The binder covered a mostly helical surface of a WXG100 family type VII secretion target from Mycobacteriaceae, where a hydrophobic patch lay between acidic side chains and a group of basic ones. The binder was a nanobody (VHH). Every structure and outcome described here came from computation, and none was measured in an experiment.

Target sequence: MTVLHARFSEMIAAAERLIQGSEAVKSRYGSTKTDVEQLLQGSWKGIAPEVHTELWEDWDEGFELVQTAMTEMAMKIIAAAKDFRRASSEL

Starting nanobody: EVQLQASGGGLVQPGGSLRLSCAASGIILSDALVSWYRQAPGKQREVVATIFVNGKTAYQDSVEGRFTISRDMAKNTVYLQMNSLKPEDTAVYFCNADLTDENGRTYWGQGTQVTVSS

Predicted complex (target, then binder):
């Protein structure tokens, strides 16, 4: 890995893209959840209420974990960019 | 000469709120990437919240939903609104500004103590 050659602005742009990606995941999850709930209320057959509840809880956890990971990575990239800038200015 | 002044720390009870301020002179904060860091006793300094030049924000997972970073361009000030404070939020909080161009520099404010007593 050659992060030592990355420019500050490039690292910050990567972090911004991760934040944008996390927002997109949240938005898509929200609209998907609404669509599934509408199907289950009126049209869905073959799924027992208990199975539906457990499946939805698993999906909630999964999407939350992805959003958290993307945001955490973005914050680490920002911190690294600042550390590299600081180290470079001391030379 | 660039100066950042962080203020607004104090002692609060769990569930309380504080607003930290980072006022700047010599630099326009809306043109900078501005972050709040904190350092708890015995731990490394960690970034808590960032506001990008384009106005987007990012938060550490442990504070998302409770803390809000914002800026007031007329006062050249960045804020950290901290709600629903917990004992684990106890730390010295620092503000930091980075100009994002190739020749840009990093500027730090002095820390302000936040203590949440149970």
């Amino acid at each position: 890995m050659t992060v030592l050659h990355a420019r500050f602005s490039e690292m910050i742009a990567a972090a911004e893209r991760l934040i944008q990606g996390s927002e997109a995941v949240k938005s898509r999850y929200g609209s998907t959840k609404t669509d599934v709930e509408q199907l289950l209320q009126g049209s869905w057959k073959g799924i027992a209420p208990e199975v539906h509840t457990e499946l939805w809880e698993d999906w909630d956890e999964g999407f939350e974990l992805v959003q958290t990971a993307m945001t955490e990575m973005a914050m680490k990239i920002i911190a690294a960019a600042k550390d590299f800038r600081r180290a470079s200015s001391e030379l | 000469e660039v100066q950042l002044q962080a203020s607004g720390g104090g002692l609060v009870q769990p569930g309380g709120s504080l607003r930290l301020s980072c006022a700047a002179s010599g630099i326009i904060l809306s043109d900078a990437l501005v972050s709040w860091y904190r350092q708890a006793p015995g731990k490394q300094r960690e970034v808590v919240a960032t506001i990008f030049v384009n106005g987007k924000t990012a938060y550490q997972d442990s504070v998302e939903g409770r803390f809000t970073i914002s800026r007031d361009m007329a006062k050249n000030t960045v804020y950290l609104q901290m709600n629903s404070l917990k004992p684990e939020d106890t730390a010295v909080y620092f503000c930091n500004a980075d100009l994002t161009d190739e020749n840009g520099r990093t500027y730090w404010g002095q820390g302000t103590q936040v203590t949440v007593s149970s």

Residues were numbered sequentially along each chain, without an antibody numbering scheme. At the start, the binder's CDR2 lay against target Ile12, Ala15, Glu16, Ile19, Gln20, Glu23, Met75 and Ile78. CDR1 reached target Ile12 and Lys82, and CDR3 met target Arg7, Phe8, Lys82 and Arg85.

## Candidate 1: Ser35Pro + Leu99Asp + Thr100His

In the starting design, Ser35 of CDR1 hydrogen-bonded to target Lys82. In CDR3, Leu99 made a backbone hydrogen bond with target Arg85, and Thr100 rested against target Phe8. The combination was predicted to be damaging, and the starting design remained the running best. No reliable binding arrangement emerged. Proline may have disturbed the strand at position 35, but the substitutions could not be judged separately.

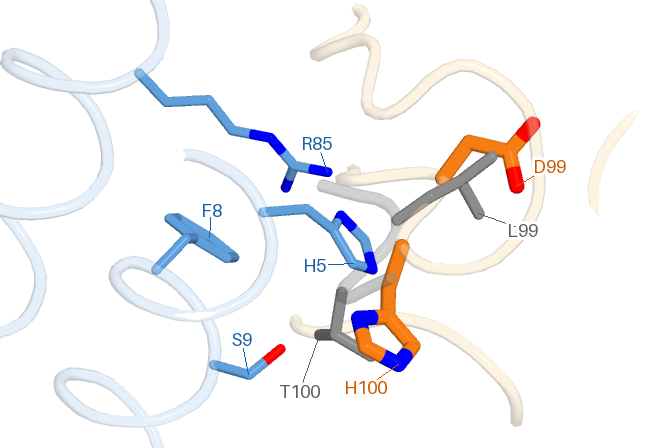
Thr100His and Leu99Asp near target Phe8, Ser9 and Arg85, with old side chains in gray, new ones in orange and target residues in blue. Throughout, dashed lines are the polar contacts of just the one model drawn; the text counts only contacts that most of the models share.

## Candidate 2: Glu102Lys

Glu102 in CDR3 formed a salt bridge with target Arg7. Reversing its charge was predicted to be damaging, and glutamate stayed. The variant could not be placed with confidence, though repulsion between lysine and this basic part of the target was a plausible cause.

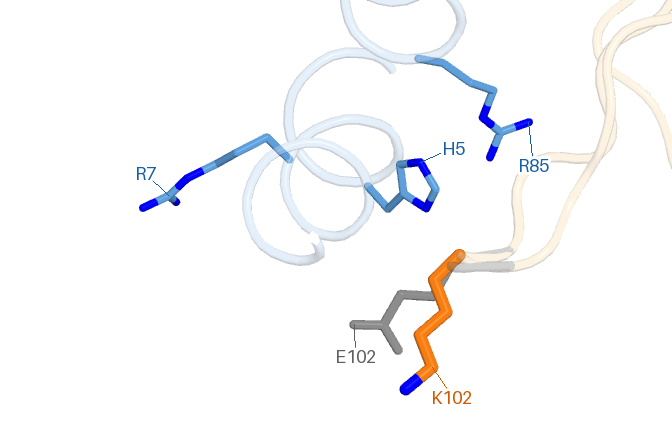
Glu102Lys with target His5, Arg7 and Arg85.

## Candidate 3: Lys56Arg

Lys56 in CDR2 lay against target Gln20 and paired with target Glu23. Arginine was predicted to be advantageous, and this candidate became the running best. Arg56 formed salt bridges with target Glu16 and Glu23 while lying along Ile19 and Gln20, and binder Asn54 gained a hydrogen bond to target Glu16. The benefit may have come from the added contact with Ile19, the wider polar network, or both.

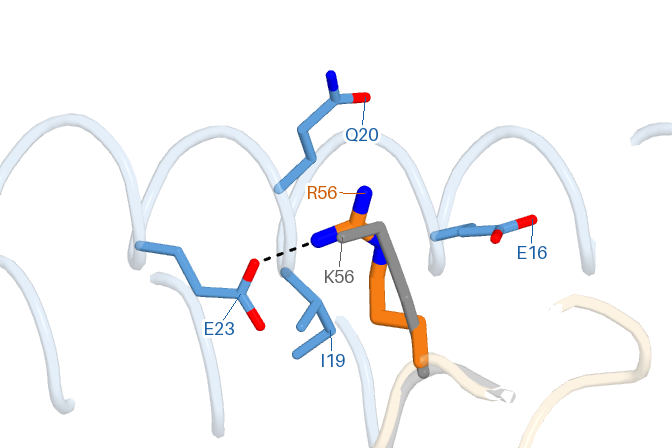
Lys56Arg with target Glu16, Ile19, Gln20 and Glu23.

## Candidate 4: Arg56Thr

A short, neutral side chain replaced binder Arg56, which had spanned target Glu16 and Glu23 and touched Ile19 and Gln20. The substitution was predicted to be tolerated, with little difference either way, so Arg56 stayed. Thr56 lacked the salt bridges but still touched target Ile19 and hydrogen-bonded to Gln20. Positive charge therefore seemed dispensable here. Contact with Ile19, which arginine and threonine made and lysine did not, may have mattered more.

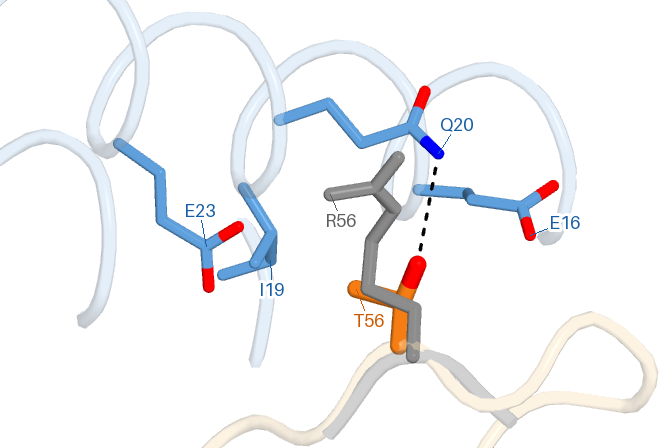
Arg56Thr with target Glu16, Ile19, Gln20 and Glu23.

## Candidate 5: Leu33Tyr

Leu33 in CDR1 made a hydrophobic contact with target Ile12. Tyrosine was predicted to be damaging and was not kept. The modelled complex was too uncertain to assign contacts, but the larger, rigid ring with its polar tip may have fitted poorly where leucine had sat.

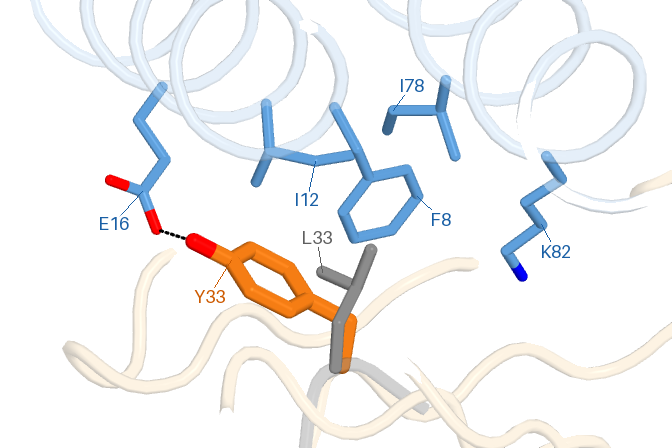
Leu33Tyr with target Phe8, Ile12, Glu16, Ile78 and Lys82.

## Candidate 6: Asp98Gln

Asp98 in CDR3 formed salt bridges with target Lys82 and Arg85 and touched Phe8. The change to glutamine was predicted to be severely damaging, leaving the running best as it was. No dependable pose was found. Glutamine is longer and uncharged, so it probably could not replace a compact carboxylate between these basic side chains.

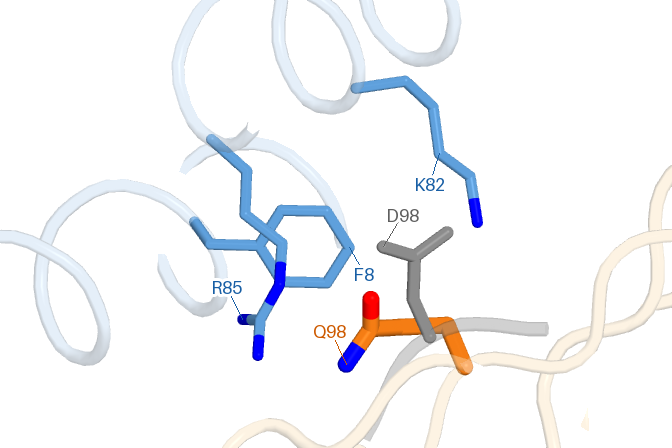
Asp98Gln with target Phe8, Lys82 and Arg85.

## Candidate 7: Asn54Tyr + Tyr59Ile + Asp101Asn

In CDR2, Asn54 hydrogen-bonded to target Glu16, while Tyr59 only grazed target Thr71 and Met75. Asp101 in CDR3 made a backbone hydrogen bond with target Arg85. Together the substitutions were predicted to be tolerated, but they brought no gain and were not carried forward. Tyr54 found no consistent partner, Ile59 remained peripheral, and Asn101 merely brushed target Arg85. Binder Arg56 gained packing against target Glu16. The lost hydrogen bonds appeared to be either minor or offset by the other changes.

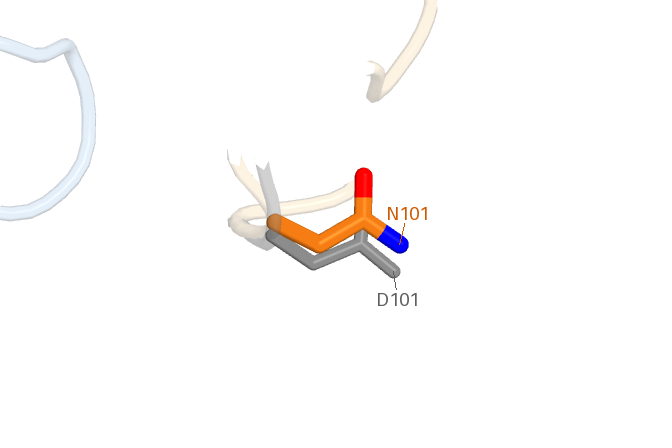
Asp101Asn, with no target residue near enough to be drawn.

## Candidate 8: Leu99Pro

Binder Leu99 engaged target Arg85 through a backbone hydrogen bond. Proline was predicted to be tolerated, about level with the running best, which kept leucine. Pro99 preserved the bond, suggesting that the leucine side chain contributed little to the interface.

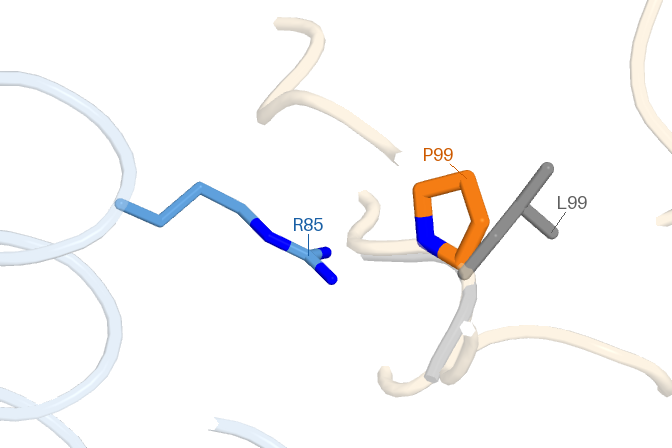
Leu99Pro with target Arg85.

## Candidate 9: Ala58Ile + Thr100Met + Gly104Ala

Ala58 in CDR2 touched target Ile19. In CDR3, Thr100 touched target Phe8, and Gly104 made a backbone hydrogen bond with target Arg85. This set was predicted to be advantageous, and all of it entered the running best.

Ile58 reached target Ile19, Thr71 and Met75, Met100 extended across target Phe8, Ser9 and Ile12, and Ala104 rested against target Arg85. Elsewhere in the binder, Tyr37 exchanged packing for a hydrogen bond to target Lys82, Phe52 reached target Ile19, Arg105 gained a backbone hydrogen bond with target Arg85, and Thr50 lost contact with target Ile78. Fuller coverage of the hydrophobic patch was a likely explanation, although no single substitution could be credited.

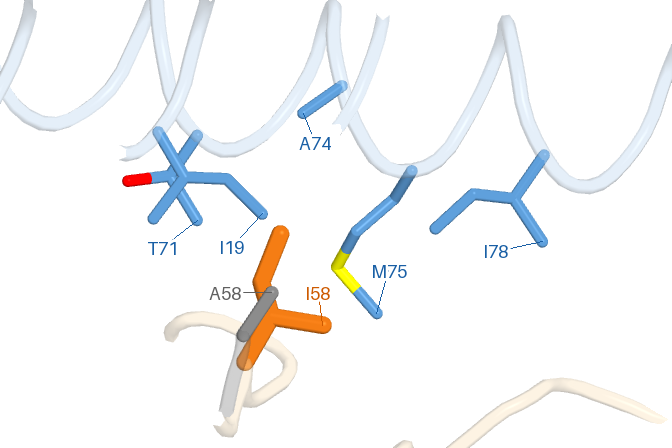
Ala58Ile with target Ile19, Thr71, Ala74, Met75 and Ile78.

## Candidate 10: Ala104Tyr

The small side chain of binder Ala104 sat against target Arg85. Enlarging it to tyrosine was predicted to be damaging, so alanine was retained. Tyr104 still touched target Arg85, and it also lay against target His5 and hydrogen-bonded to that residue's backbone. However, binder Tyr37 lost its hydrogen bond to target Lys82. The ring may have gained contacts at the edge at the expense of the fit around Lys82.

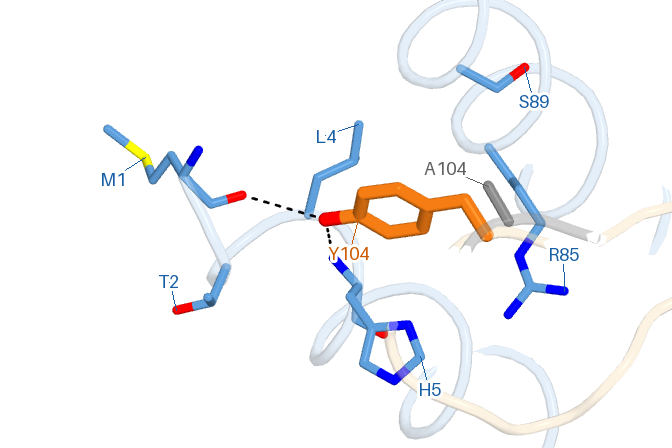
Ala104Tyr with target residues including Leu4, His5, Arg85 and Ser89.

## Candidate 11: Phe52Lys

Phe52 in CDR2 nestled among target Ile12, Glu16, Ile19 and Ile78. Lysine here was predicted to be severely damaging and was discarded. The binder had no trustworthy placement. Although target Glu16 offered a possible charge partner, removing the aromatic ring and putting a charge among isoleucines probably cost much more than such a pairing could return.

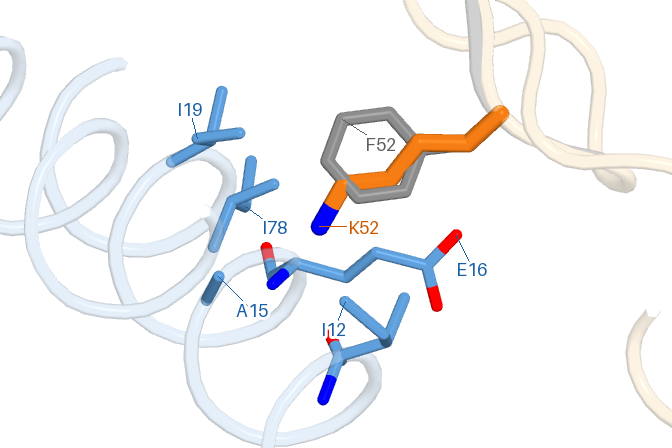
Phe52Lys laid onto the earlier design's pose, with target Ile12, Ala15, Glu16, Ile19 and Ile78.

## Candidate 12: Ser35Glu

Binder Ser35 still hydrogen-bonded to target Lys82. Glutamate was predicted to be advantageous and joined the running best. Glu35 formed a salt bridge with that lysine, and this charge pairing was the likely source of the gain. Binder Asp61 also came against target Thr68, and binder Glu102 gained packing against target Phe8 and a hydrogen bond to its backbone. In exchange, binder Phe52, Ile58 and Arg105 lost their respective contacts with target Ile19, Thr71 and Arg85.

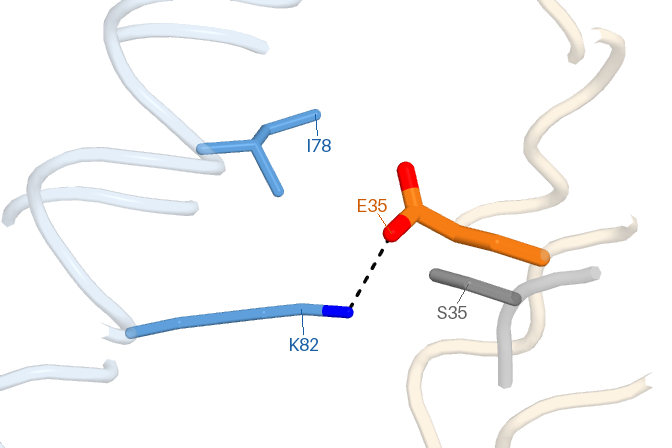
Ser35Glu with target Ile78 and Lys82.

## Candidate 13: Leu33Arg + Asp98Asn + Thr106Leu

Binder Leu33 touched target Ile12, binder Asp98 paired with target Lys82 and Arg85 beside Phe8, and Thr106 in CDR3 only skimmed target Arg85. The combination was predicted to be severely damaging and was dropped. Its contacts could not be read reliably. Placing arginine at a hydrophobic contact and neutralizing the aspartate were both plausible causes, consistent with earlier results at those positions.

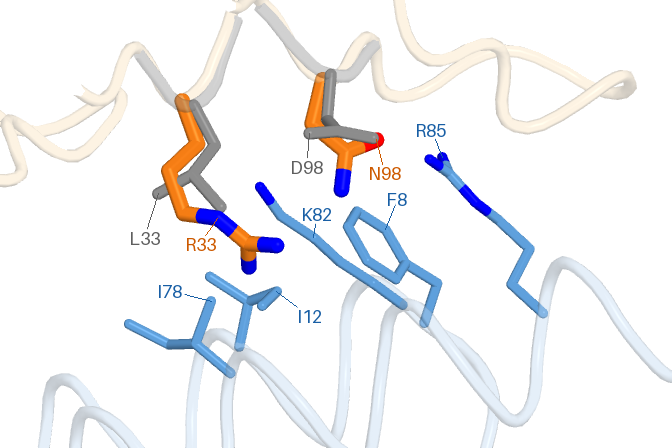
Leu33Arg and Asp98Asn laid onto the earlier design's pose, with target Phe8, Ile12, Ile78, Lys82 and Arg85.

## Candidate 14: Asp98Glu + Met100Gln + Ala104Glu

Within CDR3, Asp98 bridged target Lys82 and Arg85, Met100 covered target Phe8, Ser9 and Ile12, and Ala104 touched target Arg85. Changing them together was predicted to be damaging, and the running best stood. Glu98 kept the salt bridge to target Arg85 but only packed against Lys82. Gln100 touched target Phe8 alone, and Glu104 lay against target Arg85 without forming a salt bridge.

Binder Leu33 and Glu102 lost their respective packing against target Ile12 and Arg7, and the backbone hydrogen bond of binder Asp101 moved from target Arg85 to His5. Poorer charge geometry and thinner hydrophobic coverage may both have contributed.

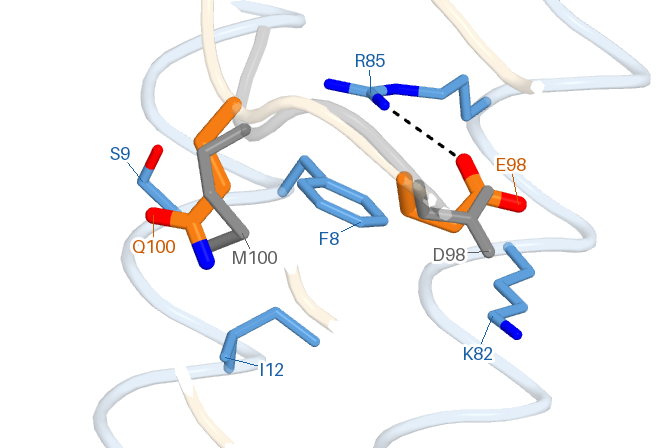
Met100Gln and Asp98Glu with target Phe8, Ser9, Ile12, Lys82 and Arg85.

## Candidate 15: Thr57Val

Thr57 in CDR2 had only marginal contact with target Glu23. The similarly shaped valine was predicted to be tolerated, with no clear change, and threonine stayed. Val57 just brushed target Ile19 and Glu23, so the position probably lay too far out for the hydroxyl to matter.

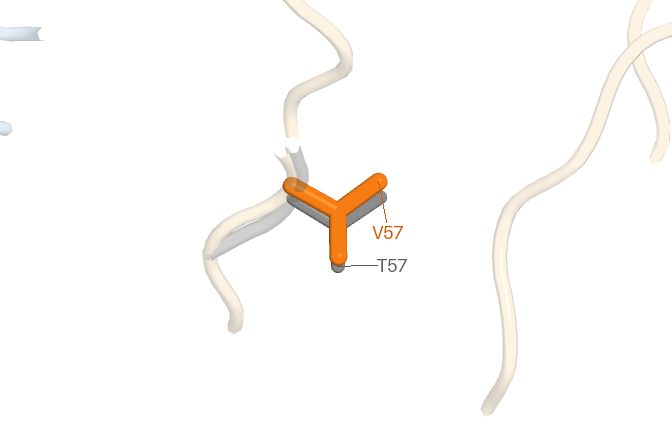
Thr57Val, with no target residue near enough to be drawn.

## Candidate 16: Glu35Thr + Asn54Tyr + Asp98Pro

Binder Glu35 and Asp98 both paired with target Lys82, and Asp98 also engaged target Arg85 and Phe8. Binder Asn54 hydrogen-bonded to target Glu16. This candidate was predicted to be severely damaging and was not adopted. No convincing complex was obtained. Because Asn54Tyr had appeared in a tolerated set, the likelier causes were the loss of the acids around Lys82 and proline's constraint on CDR3.

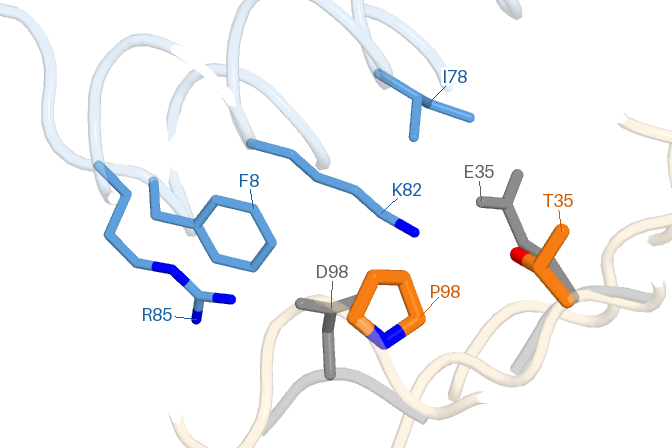
Asp98Pro and Glu35Thr laid onto the earlier design's pose, with target Phe8, Ile78, Lys82 and Arg85.

## The overall best design

Candidate 12 was the overall best, carrying Ser35Glu + Lys56Arg + Ala58Ile + Thr100Met + Gly104Ala. It was predicted to be far better than the starting design, with moderate confidence in its modelled interface.

Final nanobody: EVQLQASGGGLVQPGGSLRLSCAASGIILSDALVEWYRQAPGKQREVVATIFVNGRTIYQDSVEGRFTISRDMAKNTVYLQMNSLKPEDTAVYFCNADLMDENARTYWGQGTQVTVSS

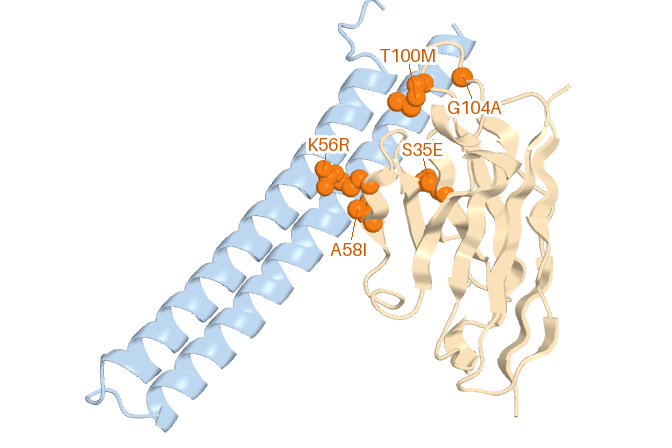
The whole final complex, with the target in pale blue, the binder in pale orange and side chains that differ from the start as orange spheres.

## What the predictions favored

At target Lys82 and Arg85, the predictions favored well-placed acids: glutamate at binder position 35 and aspartate at 98, supported by hydrogen bonds to Lys82 from binder Tyr37 and Asn96. Every candidate that replaced Asp98 fared worse, although only glutamine was tested alone.

Over target Phe8, Ile12, Ile19, Met75 and Ile78, they favored hydrophobic side chains: binder Leu33 and Phe52, along with Ile58 and Met100, which arrived together with Ala104. At binder position 56, arginine and threonine both reached target Ile19 and fared similarly. Binder positions 54, 57, 59, 99 and 101 accepted at least some change.

The changes to avoid in the binder were removing the charge at 98, placing lysine at 52 or 102, and introducing a bulky tyrosine at 33 or 104.